Designing a minibinder against an antibiotic biosynthesis monooxygenase

The target is an antibiotic biosynthesis monooxygenase from Alphaproteobacteria.

Target sequence: MKKVTNLAFIRAQAGRSAELGERLRRLAARSRREPGCRSYDLHRADDDADLWMLYETWHSAADRQAHYASAHLRAFIAEAPFLVEGPLDLRGFTPSLPLDRVRGRRLLSGLAARH

Starting binder sequence: MKKIYNGNNVKMEIEEDSSGNKTIEITFKKGTSEEEVKKVAKEALKELLPDDKNLAELFLLLILLMAKRAFKEGKDLTVYLRKSSSDILDFTRR

Co-folded model of the target and the binder:
Amino acid sequence: MKKVTNLAFIRAQAGRSAELGERLRRLAARSRREPGCRSYDLHRADDDADLWMLYETWHSAADRQAHYASAHLRAFIAEAPFLVEGPLDLRGFTPSLPLDRVRGRRLLSGLAARH
Amino acid sequence: MKKIYNGNNVKMEIEEDSSGNKTIEITFKKGTSEEEVKKVAKEALKELLPDDKNLAELFLLLILLMAKRAFKEGKDLTVYLRKSSSDILDFTRR
């Protein structure tokens, strides 16, 4: 099955960035427990304290679809009108070149050695 | 290419650029019924996300909540829905 990636860019309403961050941290913690979730990482922009980013990876597109139906994401969406300013910018990606296919026999050996 | 649809309480503009990116702008006037907001938003999301049923339902929920808040404040709601090659959806309110 083909792994998939989401990037979500989320801007806080004025004065609500810390509160948005807390809600996104809770969302991320719950999302990581979904069986199909590979990673769900929260970031804040270096040059804009109101701009947050979620980096999500899923085992499959079907697993990502299950996330969209999850109770914890719907709970966040219910609060979004009070916390989020402007667009919810969601972008989906599919891996272009798996790492294990690059001249990665040496890379794979290095990862196994764990330096 | 731009198409414009007008009703008494809802205006919808659909624009597609030469790269195939679609934007749907919907303005819901204050006082628009919840049933009409749901109907129009659902059709727009079907247009942009025909293969992403759960995502479309998620954004439908968001639009309904945004409309409820806007109408309670006596305001219209304008929603911008944009699909590109990477499934970008943007929401903006007035």

All structures and binding outcomes described here come from computation, and none has been measured.

The first mutant carries I88S, in strand 5 of the binder, and ranks higher than the starting design. The isoleucine lies against target R91, whereas the serine only grazes target L88 and D89. Elsewhere, binder F59 comes to rest on target L90. A small polar residue may suit the charged neighborhood of target D89 and R91 better than a branched hydrocarbon does. This mutant becomes the current lead.

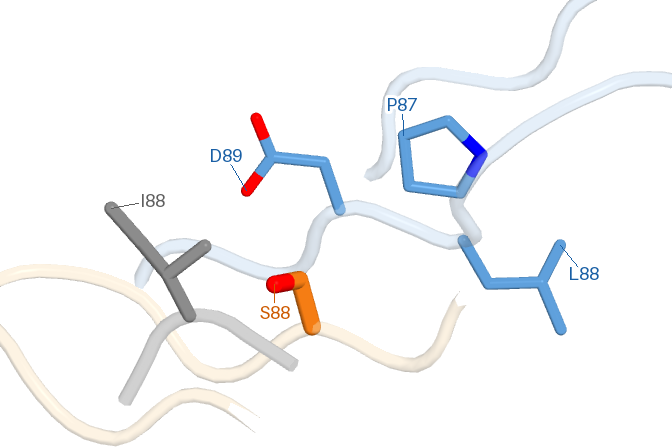
Binder change I88S beside target P87, L88 and D89, with the old binder laid onto the new pose, the old side chain gray, the new one orange and target residues blue. The close-ups each come from a single predicted structure, whose polar contacts are dashed; a bond that most other predictions lack is treated as absent in the text.

D52N, in a binder loop, is predicted to be harmful. Aspartate and asparagine both hydrogen bond to target Q65, so the local contact does not explain the result. Farther away, binder D87 gains a salt bridge with target R64 while binder F59 leaves target L90, and the lost hydrophobic contact may matter more. The current lead keeps D52.

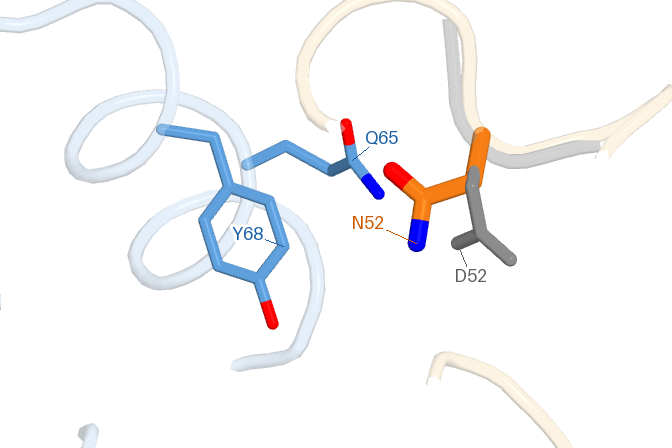
Binder change D52N, with target Q65 and Y68.

Back in strand 5, L89I is expected to enhance affinity. Both residues form a main-chain hydrogen bond with target L88, but the isoleucine also packs against that residue. Side chains branched at the beta carbon favor strands, so isoleucine plausibly steadies the pairing while burying more nonpolar surface. L89I joins I88S in the current lead.

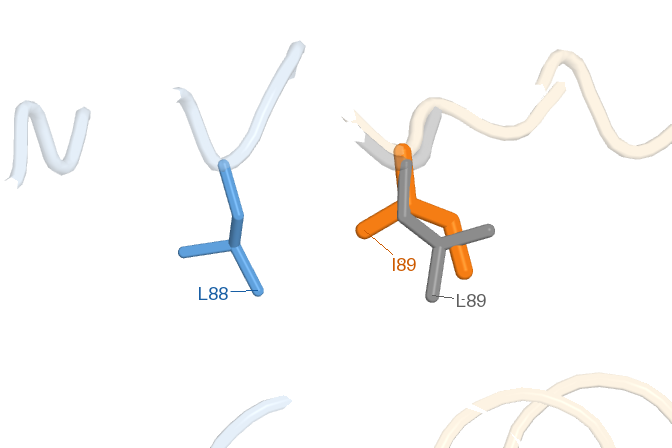
Binder change L89I, next to target L88.

The mutant with L62Y, in helix 2 of the binder, ranks lower. Leucine touches target I77 and P81, and tyrosine extends that reach to A80 and L88, but the binder shifts on the target. Binder S88 meets target R91, and binder I89 gains a backbone hydrogen bond to target L90. Meanwhile binder F59 loses target L90, binder S86 loses target D89 and R91, and binder D90 approaches the similarly charged target D89. These costs may outweigh the wider packing, and the current lead stands.

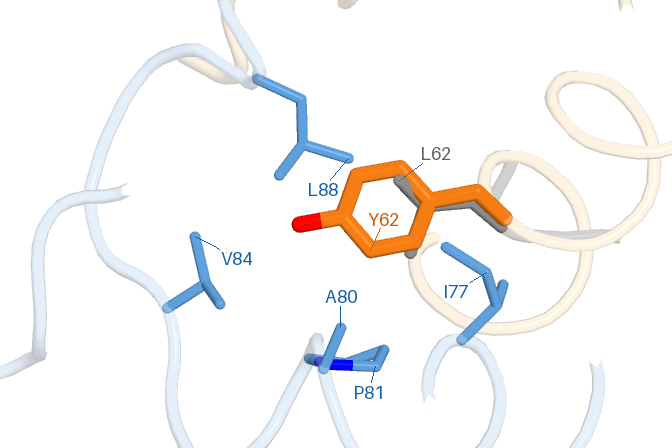
Binder change L62Y among target I77, A80, P81, V84 and L88.

A turn along the same helix, L65V is expected to reduce affinity. Leucine spans target A78 and P81, while the shorter valine reaches only P81. Strand 5 picks up contacts with target L90, R91 and G92, but binder F59 and R69 come off target L90 and P81 respectively, and binder S86 loses its hydrogen bond to target D89. Valine's short reach and poorer fit to a helix could both contribute. L65 stays.

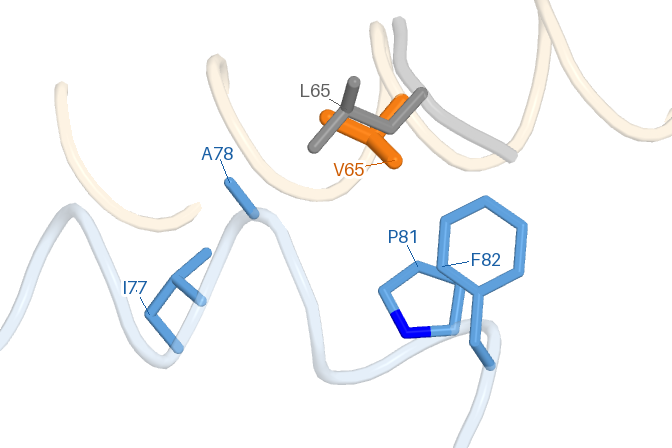
Binder change L65V, with target I77, A78, P81 and F82.

The next mutant combines S86D, in a binder loop, with D90I, in strand 5, and it ranks lower. The serine hydrogen bonds to target D89 and leans on R91, whereas the new aspartate finds no lasting partner, perhaps because D89 repels it. Binder D90 rests on target G86 and P87, while its replacement merely brushes target L88, D89 and R91. The binder also shifts, rearranging the backbone bonds between the strands and taking its F59 off target L90. Neither change can be blamed alone, and neither is kept.

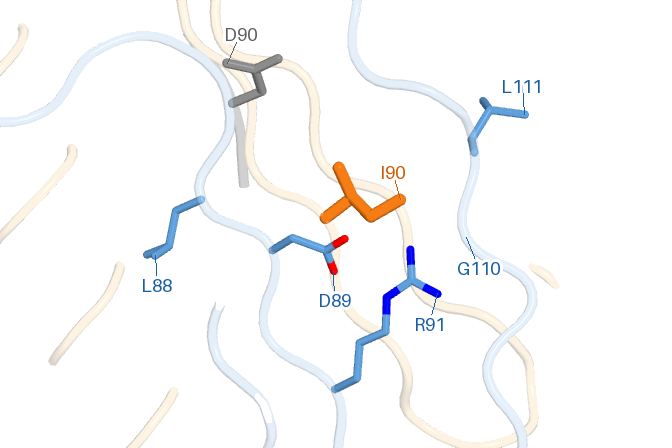
Binder change D90I near target L88, D89, R91, G110 and L111, with the old binder laid onto the new pose.

Pairing L62Y with the strand 5 change D87I is predicted to be helpful. The tyrosine again adds target A80 and L88 to the leucine's contacts with I77 and P81. Binder position 87 keeps its main-chain hydrogen bond to target L90, and the backbone of binder N54 regains a bond to target Q65 seen in the starting design. Since L62Y alone ranks lower on the same background, D87I makes the difference when tyrosine is present, though it is never tried by itself. Perhaps isoleucine firms up the strand so that the ring fits without displacing the binder. Both changes enter the current lead.

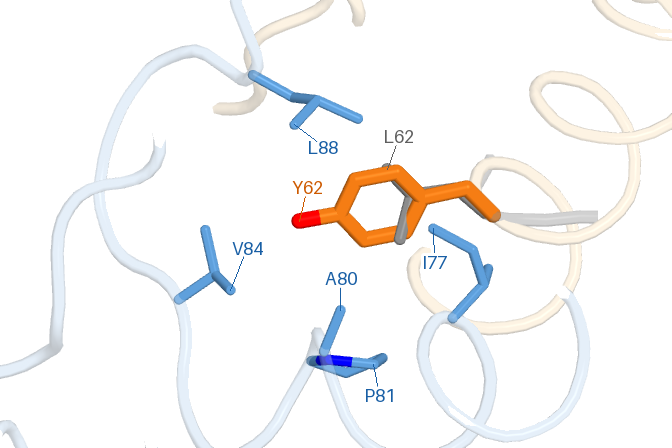
Binder change L62Y, surrounded by target I77, A80, P81, V84 and L88.

With Y62R in helix 2, the design ranks far lower. The tyrosine covers target I77, A80, P81 and L88, but arginine retains only A80. This patch is nonpolar, so the likely cost is lost packing together with a charge that has no partner there. The current lead retains Y62.

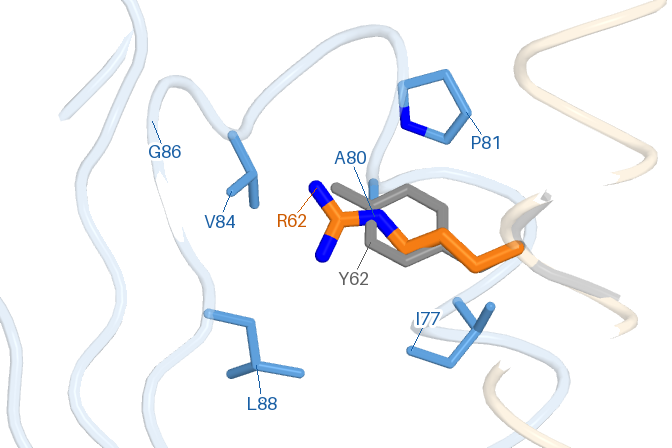
Binder change Y62R, with target I77, A80, P81, V84, G86 and L88.

R69K, farther along helix 2, is predicted to be harmless, with no clear benefit. Lysine preserves the hydrogen bond to the backbone of target P81 but gives up arginine's packing on P81 and F82. That packing appears dispensable when a long hydrogen bond donor remains. The change is not carried forward.

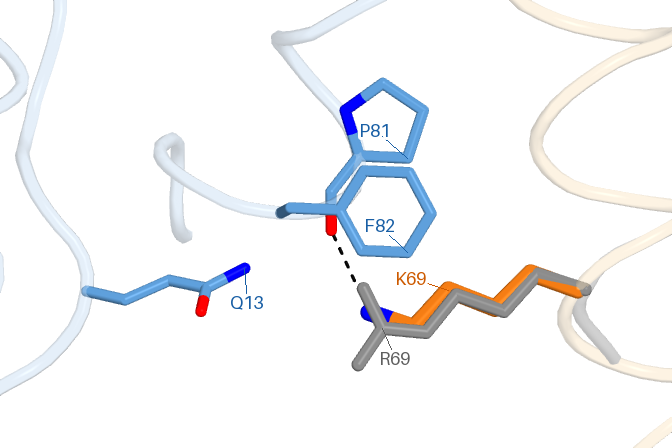
Binder change R69K beside target Q13, P81 and F82.

At the start of helix 2, K53P leaves the ranking about where it is. Lysine and proline alike make only glancing contact with target Q65. Proline is often tolerated in the first turn of a helix, which may be why it costs nothing evident here. The current lead keeps K53.

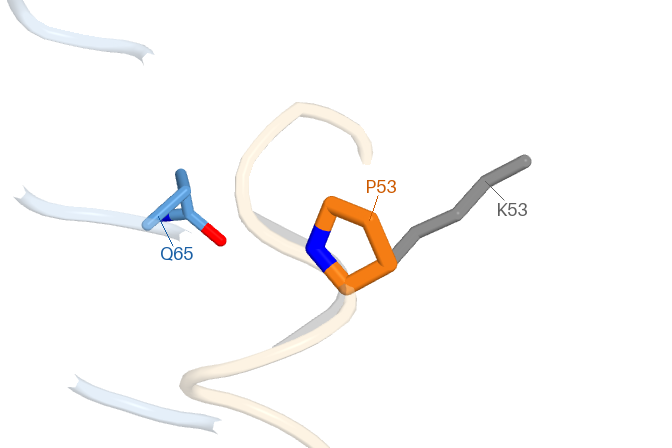
Binder change K53P, near target Q65.

In the adjoining loop, D52S is expected to have little effect on affinity. Serine hardly reaches target Q65, so the aspartate's hydrogen bond disappears, as does the one from the backbone of binder N54. Recall that D52N keeps a bond to Q65 and still ranks lower, which suggests that this bond does not decide the outcome at position 52. The aspartate remains.

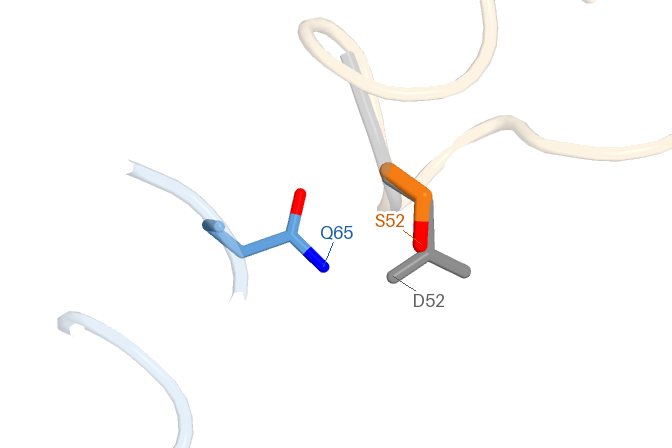
Binder change D52S, with target Q65.

L55F, in helix 2, is predicted to be harmful. Either side chain sits against target Y68 and L90, and the contact that goes missing is a distant one, binder R69 packing against target P81. The bulkier ring may nudge the helix, although the contacts leave the cause uncertain. L55 is retained.

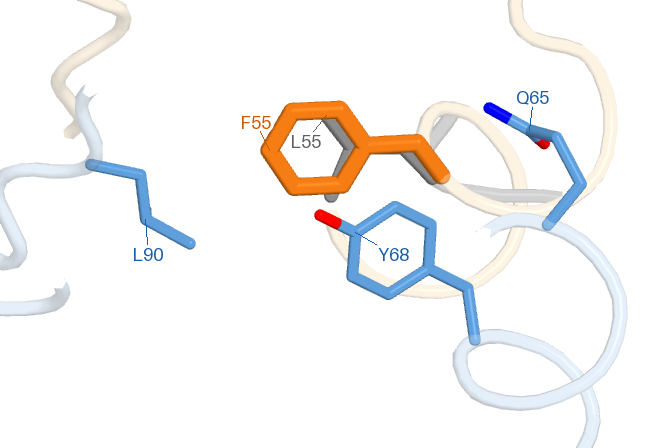
Binder change L55F among target Q65, Y68 and L90.

The mutant bearing L61M, in the middle of helix 2, ranks about level with the current lead. Methionine keeps the leucine's contacts with target R74 and I77 and adds A78. The extra surface may be offset by the cost of ordering a more flexible side chain. The change is not adopted.

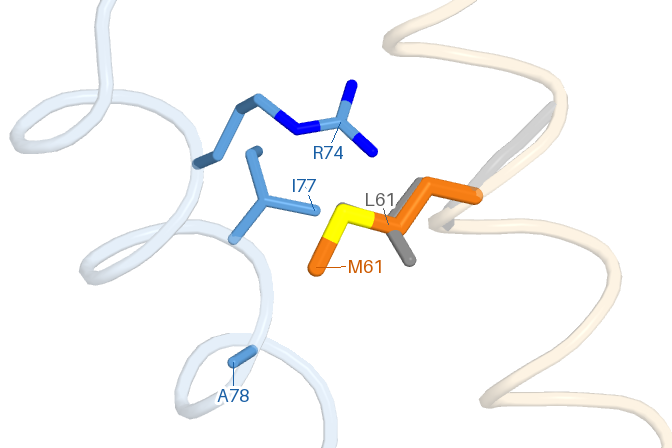
Binder change L61M, with target R74, I77 and A78.

Making F59R and M66Y together, both in helix 2, is expected to reduce affinity greatly. The phenylalanine rests on target L90, whereas arginine holds no stable contact. At position 66, methionine and tyrosine both touch target P81. Binder L55 also loses target L90, binder Y62 loses target A80, and binder L58 trades target R74 for Y68. A new salt bridge from binder E57 to target R74 and a hydrogen bond from binder S88 to target D89 evidently do not compensate. Uncovering target L90 is a plausible cause, but the changes are not tested separately. Both are dropped.

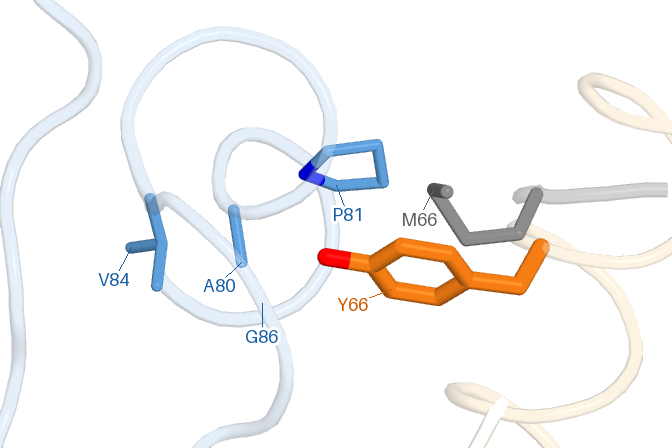
Binder change M66Y beside target A80, P81, V84 and G86.

K53R, at the start of helix 2, is predicted to be neutral. Arginine, like lysine, scarcely meets target Q65. Taken with the proline result, this suggests that the side chain here contributes little to the interface. The current lead is unchanged.

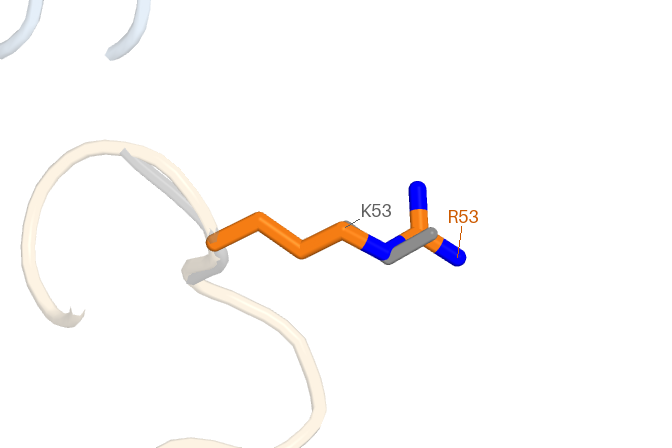
Binder change K53R, with no target residue close enough to be drawn.

The loop change S86Y ranks about the same as the current lead. Serine hydrogen bonds to target D89 and touches R91, while tyrosine lies against both without that bond. Binder S88 switches from packing against target D89 to hydrogen bonding with it, which may make up the difference, and binder N54 loses its backbone bond to target Q65. S86 stays.

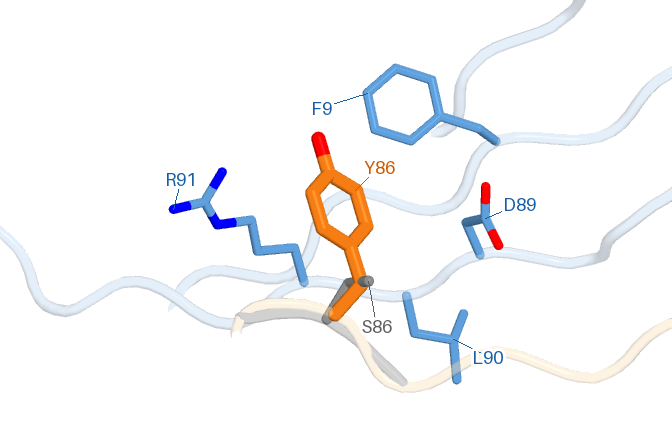
Binder change S86Y, with target F9, D89, L90 and R91.

The best design overall carries L62Y, D87I, I88S and L89I. It ranks far higher than the starting design, and its interface is predicted with confidence.

Final binder sequence: MKKIYNGNNVKMEIEEDSSGNKTIEITFKKGTSEEEVKKVAKEALKELLPDDKNLAELFLLYILLMAKRAFKEGKDLTVYLRKSSSISIDFTRR

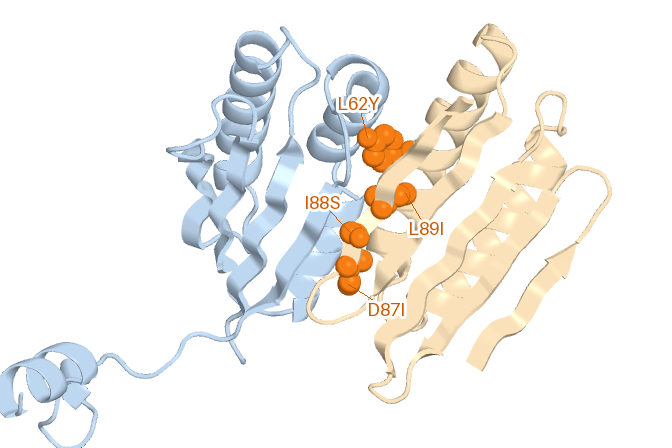
The whole final complex, with the target pale blue, the binder pale orange and the side chains that differ from the start as orange spheres.

The predictions favor a binder that lays a hydrophobic helix face over the target and pairs a strand with target L88 and L90. On the helix, binder L55 and F59 cover target L90, while binder L58, L61, Y62, L65 and M66 follow the target surface from L73 to P81. Leucine is preferred to phenylalanine at 55 and to valine at 65, and either leucine or methionine serves at 61. Tyrosine is favored at 62 when isoleucine accompanies it at 87. Toward the ends of the helix, binder N54 hydrogen bonds to target Q65, and arginine or lysine at 69 reaches the backbone of target P81.

On the binder strand, the favored pattern is isoleucine at 87 and 89 with a small polar serine between them. Binder position 53 is permissive, 52 accepts serine but fares worse with asparagine, and 86 accepts serine or tyrosine. The predictions disfavor S86D combined with D90I, and they weigh most heavily against the mutants that put arginine into the hydrophobic face, either at 62 or at 59 together with M66Y.